The target was p2-like prophage tail protein X, from Pseudomonadota.

Target sequence: MRTVRANQGETLDQICYRTFGSTAEVTERALRLNPGLAELGPVLPEGTLILLPETEPTTRRIDTVQLWT

Starting antibody Fv, with VH and VL each numbered sequentially: VH: QVQLLESGGKLVKPGGSLRLSCAASGFTVSNSQMIWIRQAPGKGLEWISYIDQGDDLAIYADSLMGRFTISRDNAKNSLYLQMNSLRTEDTAVYYCARFEYPVIPPDQPTPYEHHWGQGTLVTVSS VL: DIVMTQSPLSLPVTPGEPASISCRSSQSSPEEDSVDLFEWYLQKPGQSPQLLIYLTSFRASGVPDRFSGSGSGTDFTLKISRVEAEDAGVYYCMQLMSSRYTFGGGTKVEIK

Here is the predicted structure of the unmutated complex.
Amino acid sequence: MRTVRANQGETLDQICYRTFGSTAEVTERALRLNPGLAELGPVLPEGTLILLPETEPTTRRIDTVQLWT
Amino acid sequence: QVQLLESGGKLVKPGGSLRLSCAASGFTVSNSQMIWIRQAPGKGLEWISYIDQGDDLAIYADSLMGRFTISRDNAKNSLYLQMNSLRTEDTAVYYCARFEYPVIPPDQPTPYEHHWGQGTLVTVSS
Amino acid sequence: DIVMTQSPLSLPVTPGEPASISCRSSQSSPEEDSVDLFEWYLQKPGQSPQLLIYLTSFRASGVPDRFSGSGSGTDFTLKISRVEAEDAGVYYCMQLMSSRYTFGGGTKVEIK
């Protein structure tokens, strides 16, 4: 996980794109990581600090399947 | 008022198993990022695992991967840590915690709030 | 793995005097444009840890302004401008990097 600040007029999708080169899965994960982010609307205030997920796994994900039981 | 209460800590022999529980009140566990952290007697803090909100992505400290499993029960608003193949170095006070990282707009910062339980002691000894 | 090295390990302080605790990370953030997820905690005797400083320099709710945090890259510092008796305990730094929470070894602050 890492932090980033929104530029003037940016949406979360644009931040994810300039940071990771993609948006779909990363955008949804970012919404979950940052309580209140969805309520700020599509265009974020300049300087808004956001926690972004990792794009490549640094940990194993095998245990995730067992957690659903 | 946010509260976390751990339970289930006891004396266990090496190679044994134990499940810790964390009862939460004042917030919904399924909507929160939940963490287990331990502290061996007279030692520092050590992160064990984290479970995110939503898809139940679980992440573990590398040294503990495969022996410990984090989970939650939304009906009971509770967090769990299943510990298997226990070793003497697993002796510690185990804390559950809620770490929150609200988005921080520049004009109305919301402080990070981290809440910890009081801990439960696990002793692994012959 | 990231290693967090705190110094000093023990810090006896006279009330009213300043204190400084340093923490060095074995790795810096790989992203130059990111803000360090670096935190300071106080664990008072018989209590759970409490958050003092988040994002390197922001005070948590209810934390007096005598506490300040600073640093960047691999070197981080917590300062207490005028130590009070209630400040006794063990201080821990923590860094969140690559979805890993790494704590320093702790600094015991004792009031003389």

All structures came from a computer model, and every effect on binding was predicted from them rather than measured.

## Trial 1

VH I104V + VL S98G was predicted to be harmless, and the starting design remained the running best. At VH 104 in CDR-H3, valine kept both the backbone hydrogen bond and the packing with target L49, suggesting that a slightly smaller branched hydrophobe could do the same job. VL 98 in CDR-L3 only grazed target M1 and E54, with either residue.

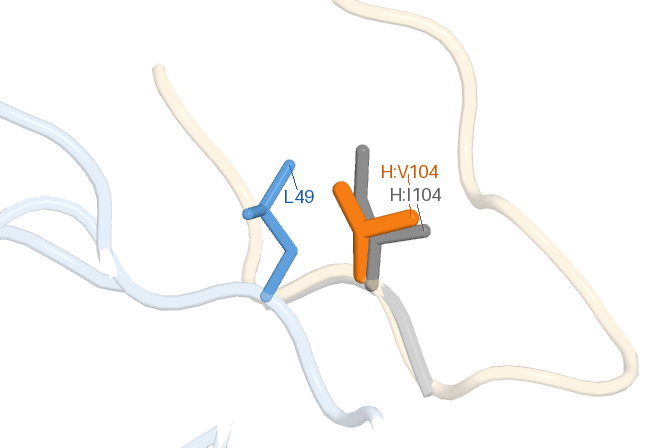
VH I104V beside target L49, with the old side chain gray, the new one orange and the target blue. In every panel, a dashed line is a polar contact in that particular model; some don't hold up in repeat predictions, and the text doesn't count them.

## Trial 2

VL L37N + VL S98D was predicted to be helpful and became the running best. In CDR-L1, leucine had rested against target T3 and L51, whereas asparagine hydrogen-bonded to T3. The new aspartate sat near target E54, an unpromising pairing of like charges. Nearby, VL V35 shifted its packing from target L49 to T3. A polar partner for the threonine may have driven the gain, although the swaps were not separated.

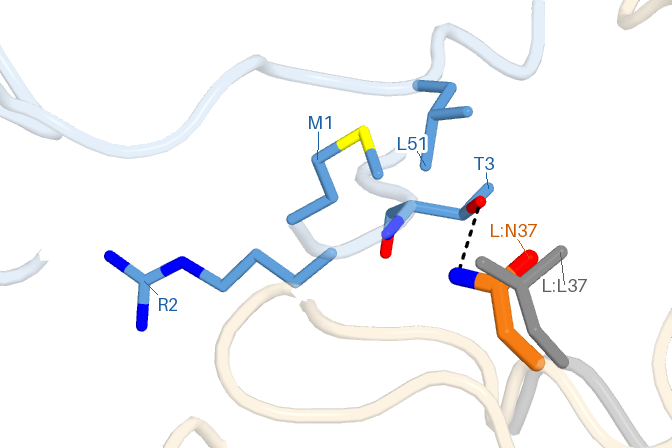
VL L37N with target M1, R2, T3 and L51.

## Trial 3

For VL V35W + VL N37L, the predicted effect was very harmful, so neither swap was kept. Valine had formed a backbone hydrogen bond with target T3 and touched T3 and R5; tryptophan retained only the T3 packing. Leucine regained target L51 but gave up the other hydrogen bond to T3. Losing both bonds probably loosened CDR-L1 from this strand.

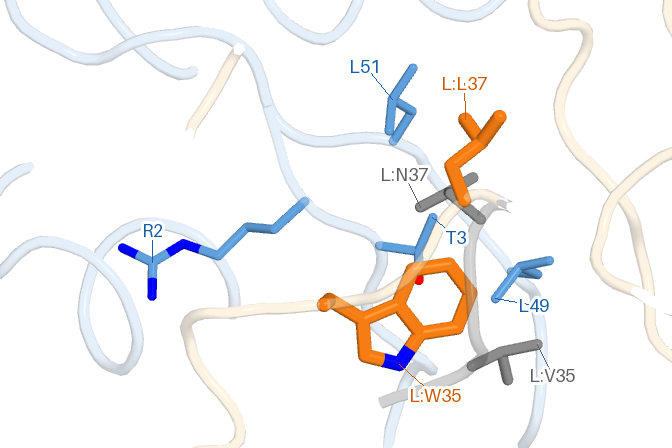
VL V35W + VL N37L near target R2, T3, L49 and L51, with the old binder laid onto the new pose.

## Trial 4

The CDR-H2 pair VH D55S + VH L57F came out as harmless in the prediction, leaving the running best unchanged. Serine lost the aspartate's salt bridge to target R32. Phenylalanine lay against target E54, E56 and P57, where leucine had touched R61. The loss and gain may have cancelled, or neither mattered much.

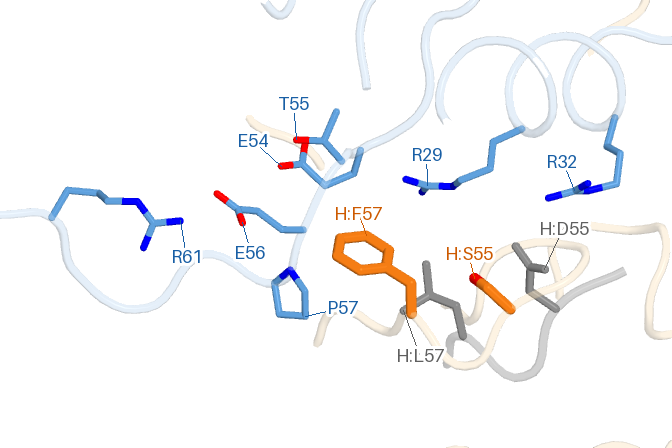
VH D55S + VH L57F among target residues including R32, E54, E56, P57 and R61.

## Trial 5

VH Q53P + VH V103I was predicted to be harmful and was dropped. Proline in CDR-H2 still met target R32 and L33 but lacked glutamine's hydrogen bond to the R32 backbone. Isoleucine in CDR-H3 preserved valine's backbone bond to target P35 and its packing with G36, L37 and L40, and also reached T48 and I50. The lost bond or crowding by the larger side chain could have been responsible; added contacts did not ensure a better design.

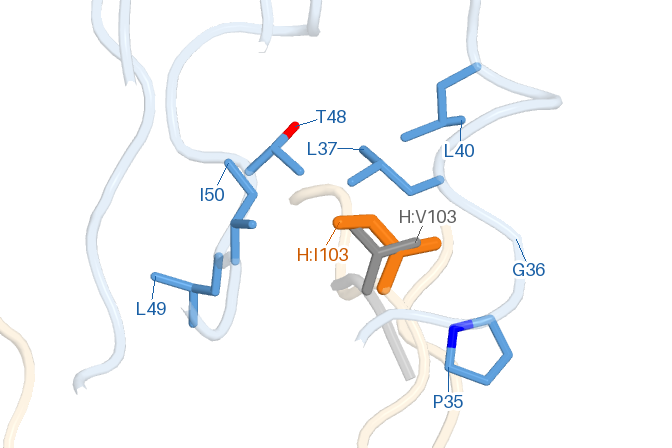
VH V103I with target P35, G36, L37, L40, T48 and I50.

## Trial 6

VH P106N + VL N37M had a strongly harmful predicted effect and was discarded. In the running best, the CDR-H3 proline touched target P45 and VL N37 hydrogen-bonded to target T3. The variant could not be placed reliably, so its contacts were unknown. A more flexible loop and the removal of a polar partner were both plausible causes.

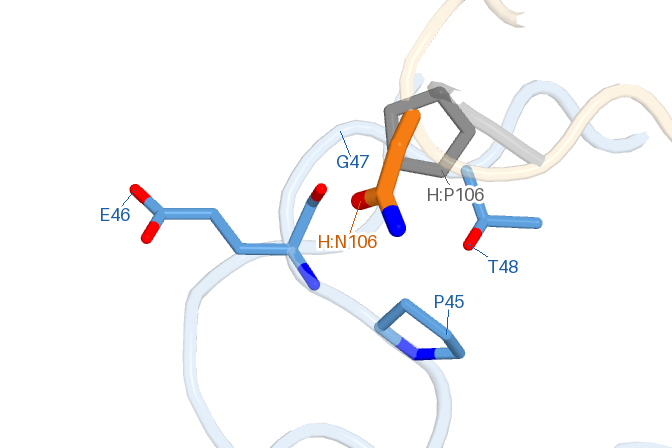
VH P106N near target P45, E46, G47 and T48.

## Trial 7

VH Q53P + VL P30L was predicted to be helpful, and both swaps were carried forward. VH P53 again kept a backbone hydrogen bond to target R32 and packing with R32 and L33, while shedding glutamine's side-chain bond. VL 30 in CDR-L1 had no lasting target contact before or after. Elsewhere, VH D56 gained hydrogen bonds to the backbone of target I62 and T64, and VH S71 met target W68.

Contacts at the swapped positions did not explain the gain. Proline's presence here did make VH V103I the likelier problem in trial 5.

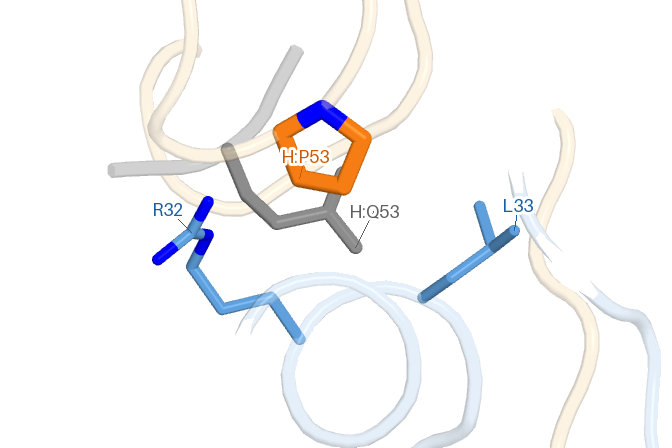
VH Q53P against target R32 and L33.

## Trial 8

With VH Q33L + VH P105V, the predicted effect was helpful, giving a new running best. In CDR-H1, glutamine had touched target M1, and leucine reached both M1 and target L33. In CDR-H3, proline had only brushed target T48, while valine settled against L40 and P45. VH D56 lost its recently gained hydrogen bonds, and VH D55 lost a salt bridge to target R61. Better coverage of nonpolar surface, from either swap or both, apparently outweighed those losses.

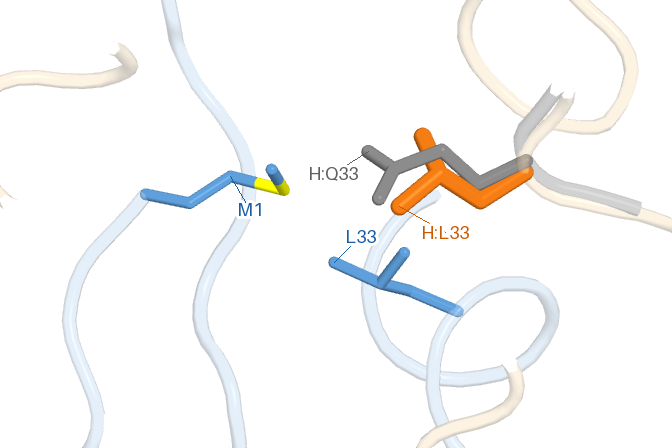
VH Q33L beside target M1 and L33.

## Trial 9

VH V105Y + VL V35S was predicted to be very harmful and was set aside. Tyrosine touched target L40 and P45, as valine had. Serine, however, lost the backbone bond to target T3 and the packing with T3 and R5. Neighbouring VL D33 also let go of target R2, V4 and R5. Despite new contacts from VL E32, this pointed to a disturbed CDR-L1, though a cost from the bulky tyrosine could not be excluded.

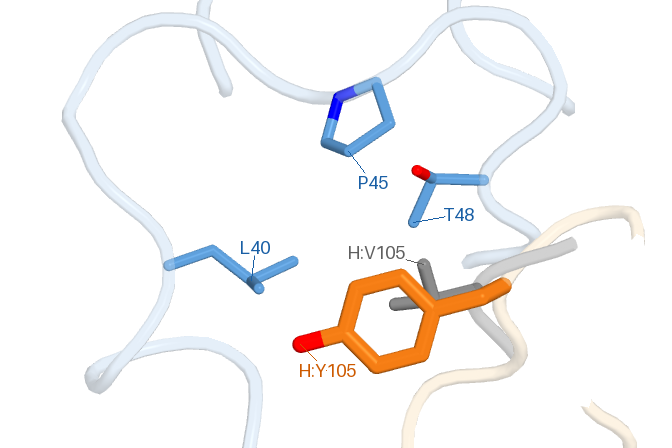
VH V105Y with target L40, P45 and T48.

## Trial 10

VH I104T + VL L96I registered as harmful in the prediction, and the running best stood. Threonine maintained the backbone bond and packing with target L49, but brought a hydroxyl to a hydrophobic contact. In CDR-L3, isoleucine kept target M1 and lost L51. Either change could have weakened the nonpolar packing along the target's strands.

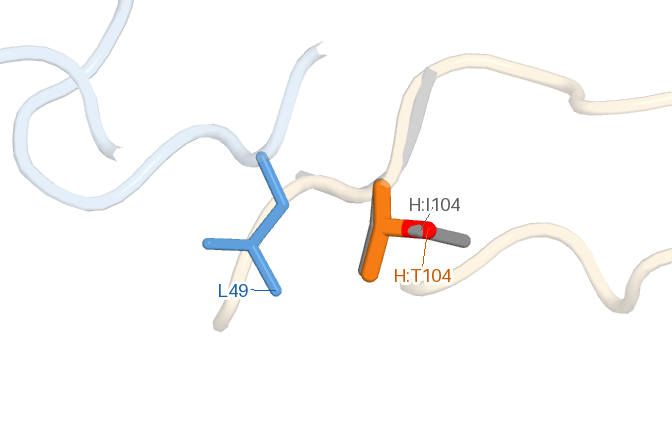
VH I104T next to target L49.

## Trial 11

The predicted effect of VH G54W + VH P102L was severely harmful, and neither swap was retained. The CDR-H2 glycine had made only slight contact with target R32, as had the CDR-H3 proline with target P35. No trustworthy arrangement of the new complex emerged, so contacts offered no explanation. Glycine and proline often set loop shape, which may have been their role here.

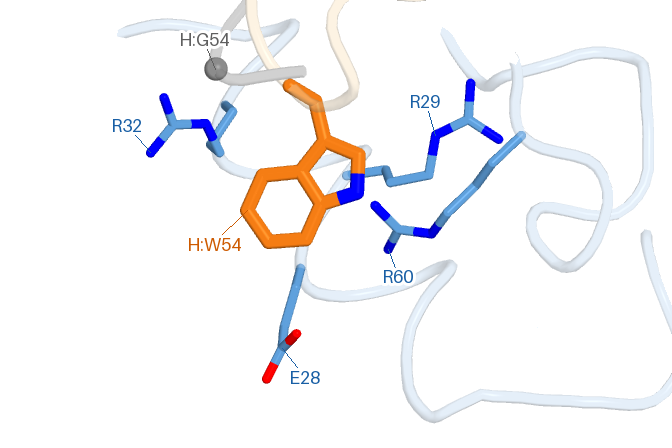
VH G54W near target E28, R29, R32 and R60.

## Trial 12

VH Y101M + VH I104S, both in CDR-H3, was predicted to be harmful and went no further. Methionine preserved tyrosine's contact with target L51. Serine held the backbone bond to target L49 but no longer packed against it. Together with the valine and threonine variants, this suggested that VH 104 needed a hydrophobic side chain as well as backbone pairing, although each had come with a second swap.

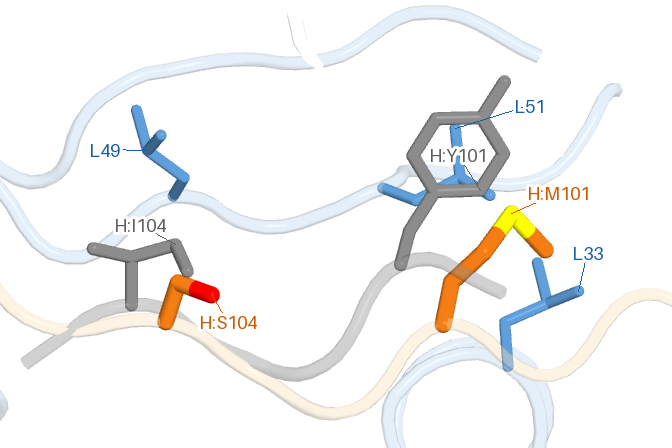
VH Y101M + VH I104S with target L33, L49 and L51.

## Trial 13

VH L57I + VL L96I was harmless by prediction and did not replace the running best. VH 57 moved its contact from target E54 to R61, and VL I96 again held target M1 without L51. Since the VL swap was tolerated here, VH I104T became the more likely cause of the decline in trial 10.

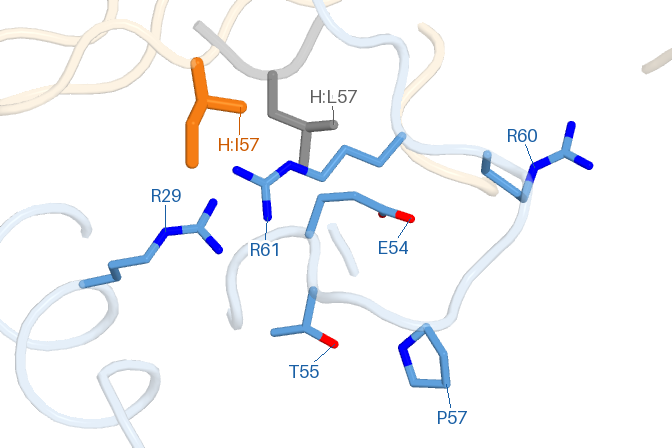
VH L57I among target residues including E54, P57 and R61.

## Trial 14

VH P106M + VL V35H was predicted to be highly harmful and was rejected. Proline had rested on target G47, and valine had paired with the T3 backbone while touching T3 and R5. The model found no dependable placement for the variant. Every trial altering either position had fared much worse, suggesting that both were sensitive, but neither had been changed alone.

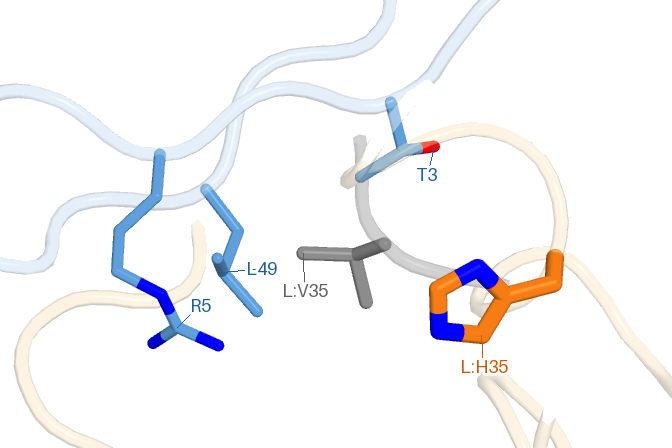
VL V35H near target T3, R5 and L49, with the variant laid onto the earlier design's pose.

## Trial 15

For VH A58L + VL L96R, the predicted effect was harmful, so the running best was retained. VH 58 in CDR-H2 lost a marginal contact with target T59. Arginine merely skimmed target M1, T3 and L51, where leucine had packed against M1 and L51. A long, charged side chain probably suited this largely nonpolar patch less well than leucine or isoleucine.

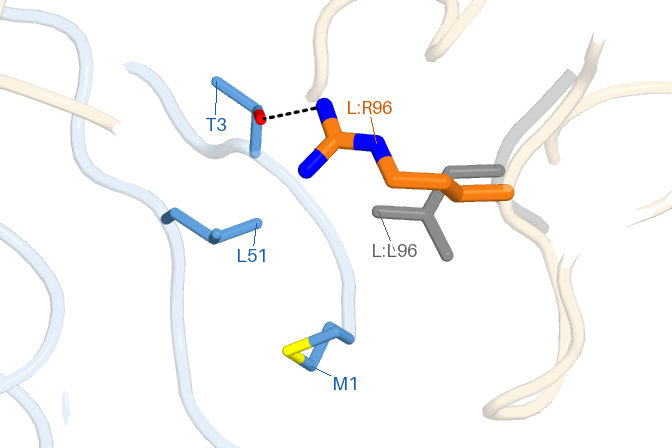
VL L96R beside target M1, T3 and L51.

## Trial 16

VL D33N + VL S99D was predicted to be harmless and was not carried forward. Asparagine in CDR-L1 gave up salt bridges to target R2 and R18, but kept the backbone bond to R5, touched R18 and hydrogen-bonded to N7. Aspartate in CDR-L3 still bonded to the target M1 backbone, while serine's hydrogen bond to target E54 gave way to a like-charge approach. These charge interactions may have mattered little, or been offset by gains such as a salt bridge from VH D55 to target R32.

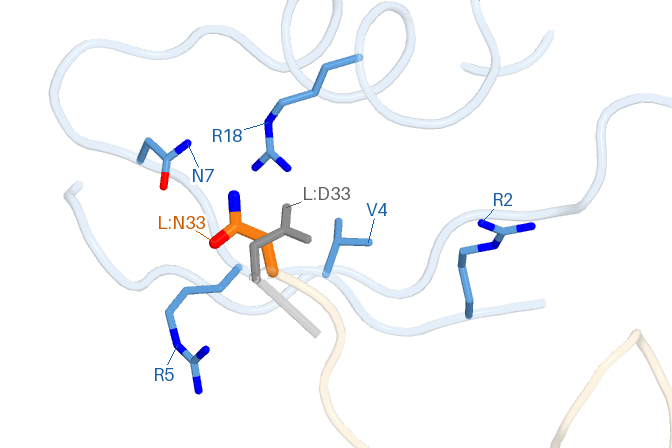
VL D33N with target R2, V4, R5, N7 and R18.

## Final design

The best design overall came from trial 8 and was predicted to bind far better than the start, with moderate confidence in its modelled interface. It carried VH Q33L + VH Q53P + VH P105V + VL P30L + VL L37N + VL S98D.

Final sequence: VH: QVQLLESGGKLVKPGGSLRLSCAASGFTVSNSLMIWIRQAPGKGLEWISYIDPGDDLAIYADSLMGRFTISRDNAKNSLYLQMNSLRTEDTAVYYCARFEYPVIVPDQPTPYEHHWGQGTLVTVSS VL: DIVMTQSPLSLPVTPGEPASISCRSSQSSLEEDSVDNFEWYLQKPGQSPQLLIYLTSFRASGVPDRFSGSGSGTDFTLKISRVEAEDAGVYYCMQLMDSRYTFGGGTKVEIK

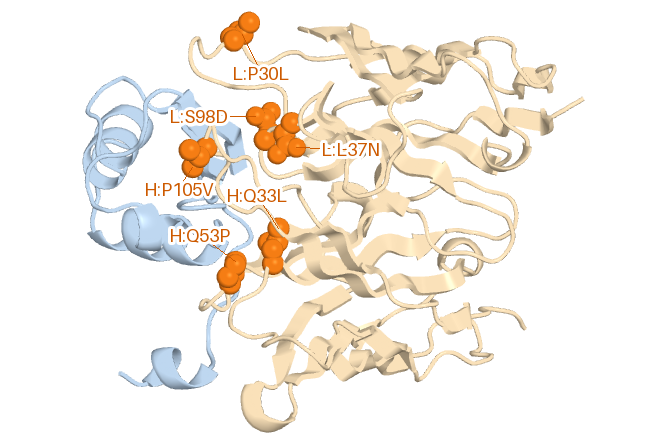
The whole final complex, with the target pale blue, the binder pale orange and side chains that differ from the start as orange spheres.

## What the predictions favored

The predictions favored backbone pairing supported by compact hydrophobic side chains, although paired swaps left each position's role an inference. In CDR-H3, VH V103 and I104 bonded to the backbone of target P35 and L49, while VH V105 covered target L40 and P45. Valine appeared preferable to isoleucine at VH 103, and either served at VH 104. In CDR-L1, VL V35 paired with target T3, aided by the small polar VL N37.

Around these anchors, the favored design placed leucine at VH 33 against target M1 and L33, proline at VH 53 against target R32 and L33, and leucine at VL 96 against target M1 and L51, with isoleucine tolerated there. Salt bridges from VH D55 and VL D33 seemed replaceable.

The predictions argued against polar residues at VH 104, arginine at VL 96, replacing VL V35 or VH P106, returning a hydrophobe to VL 37, and putting bulky residues in place of VH G54 and P102 together.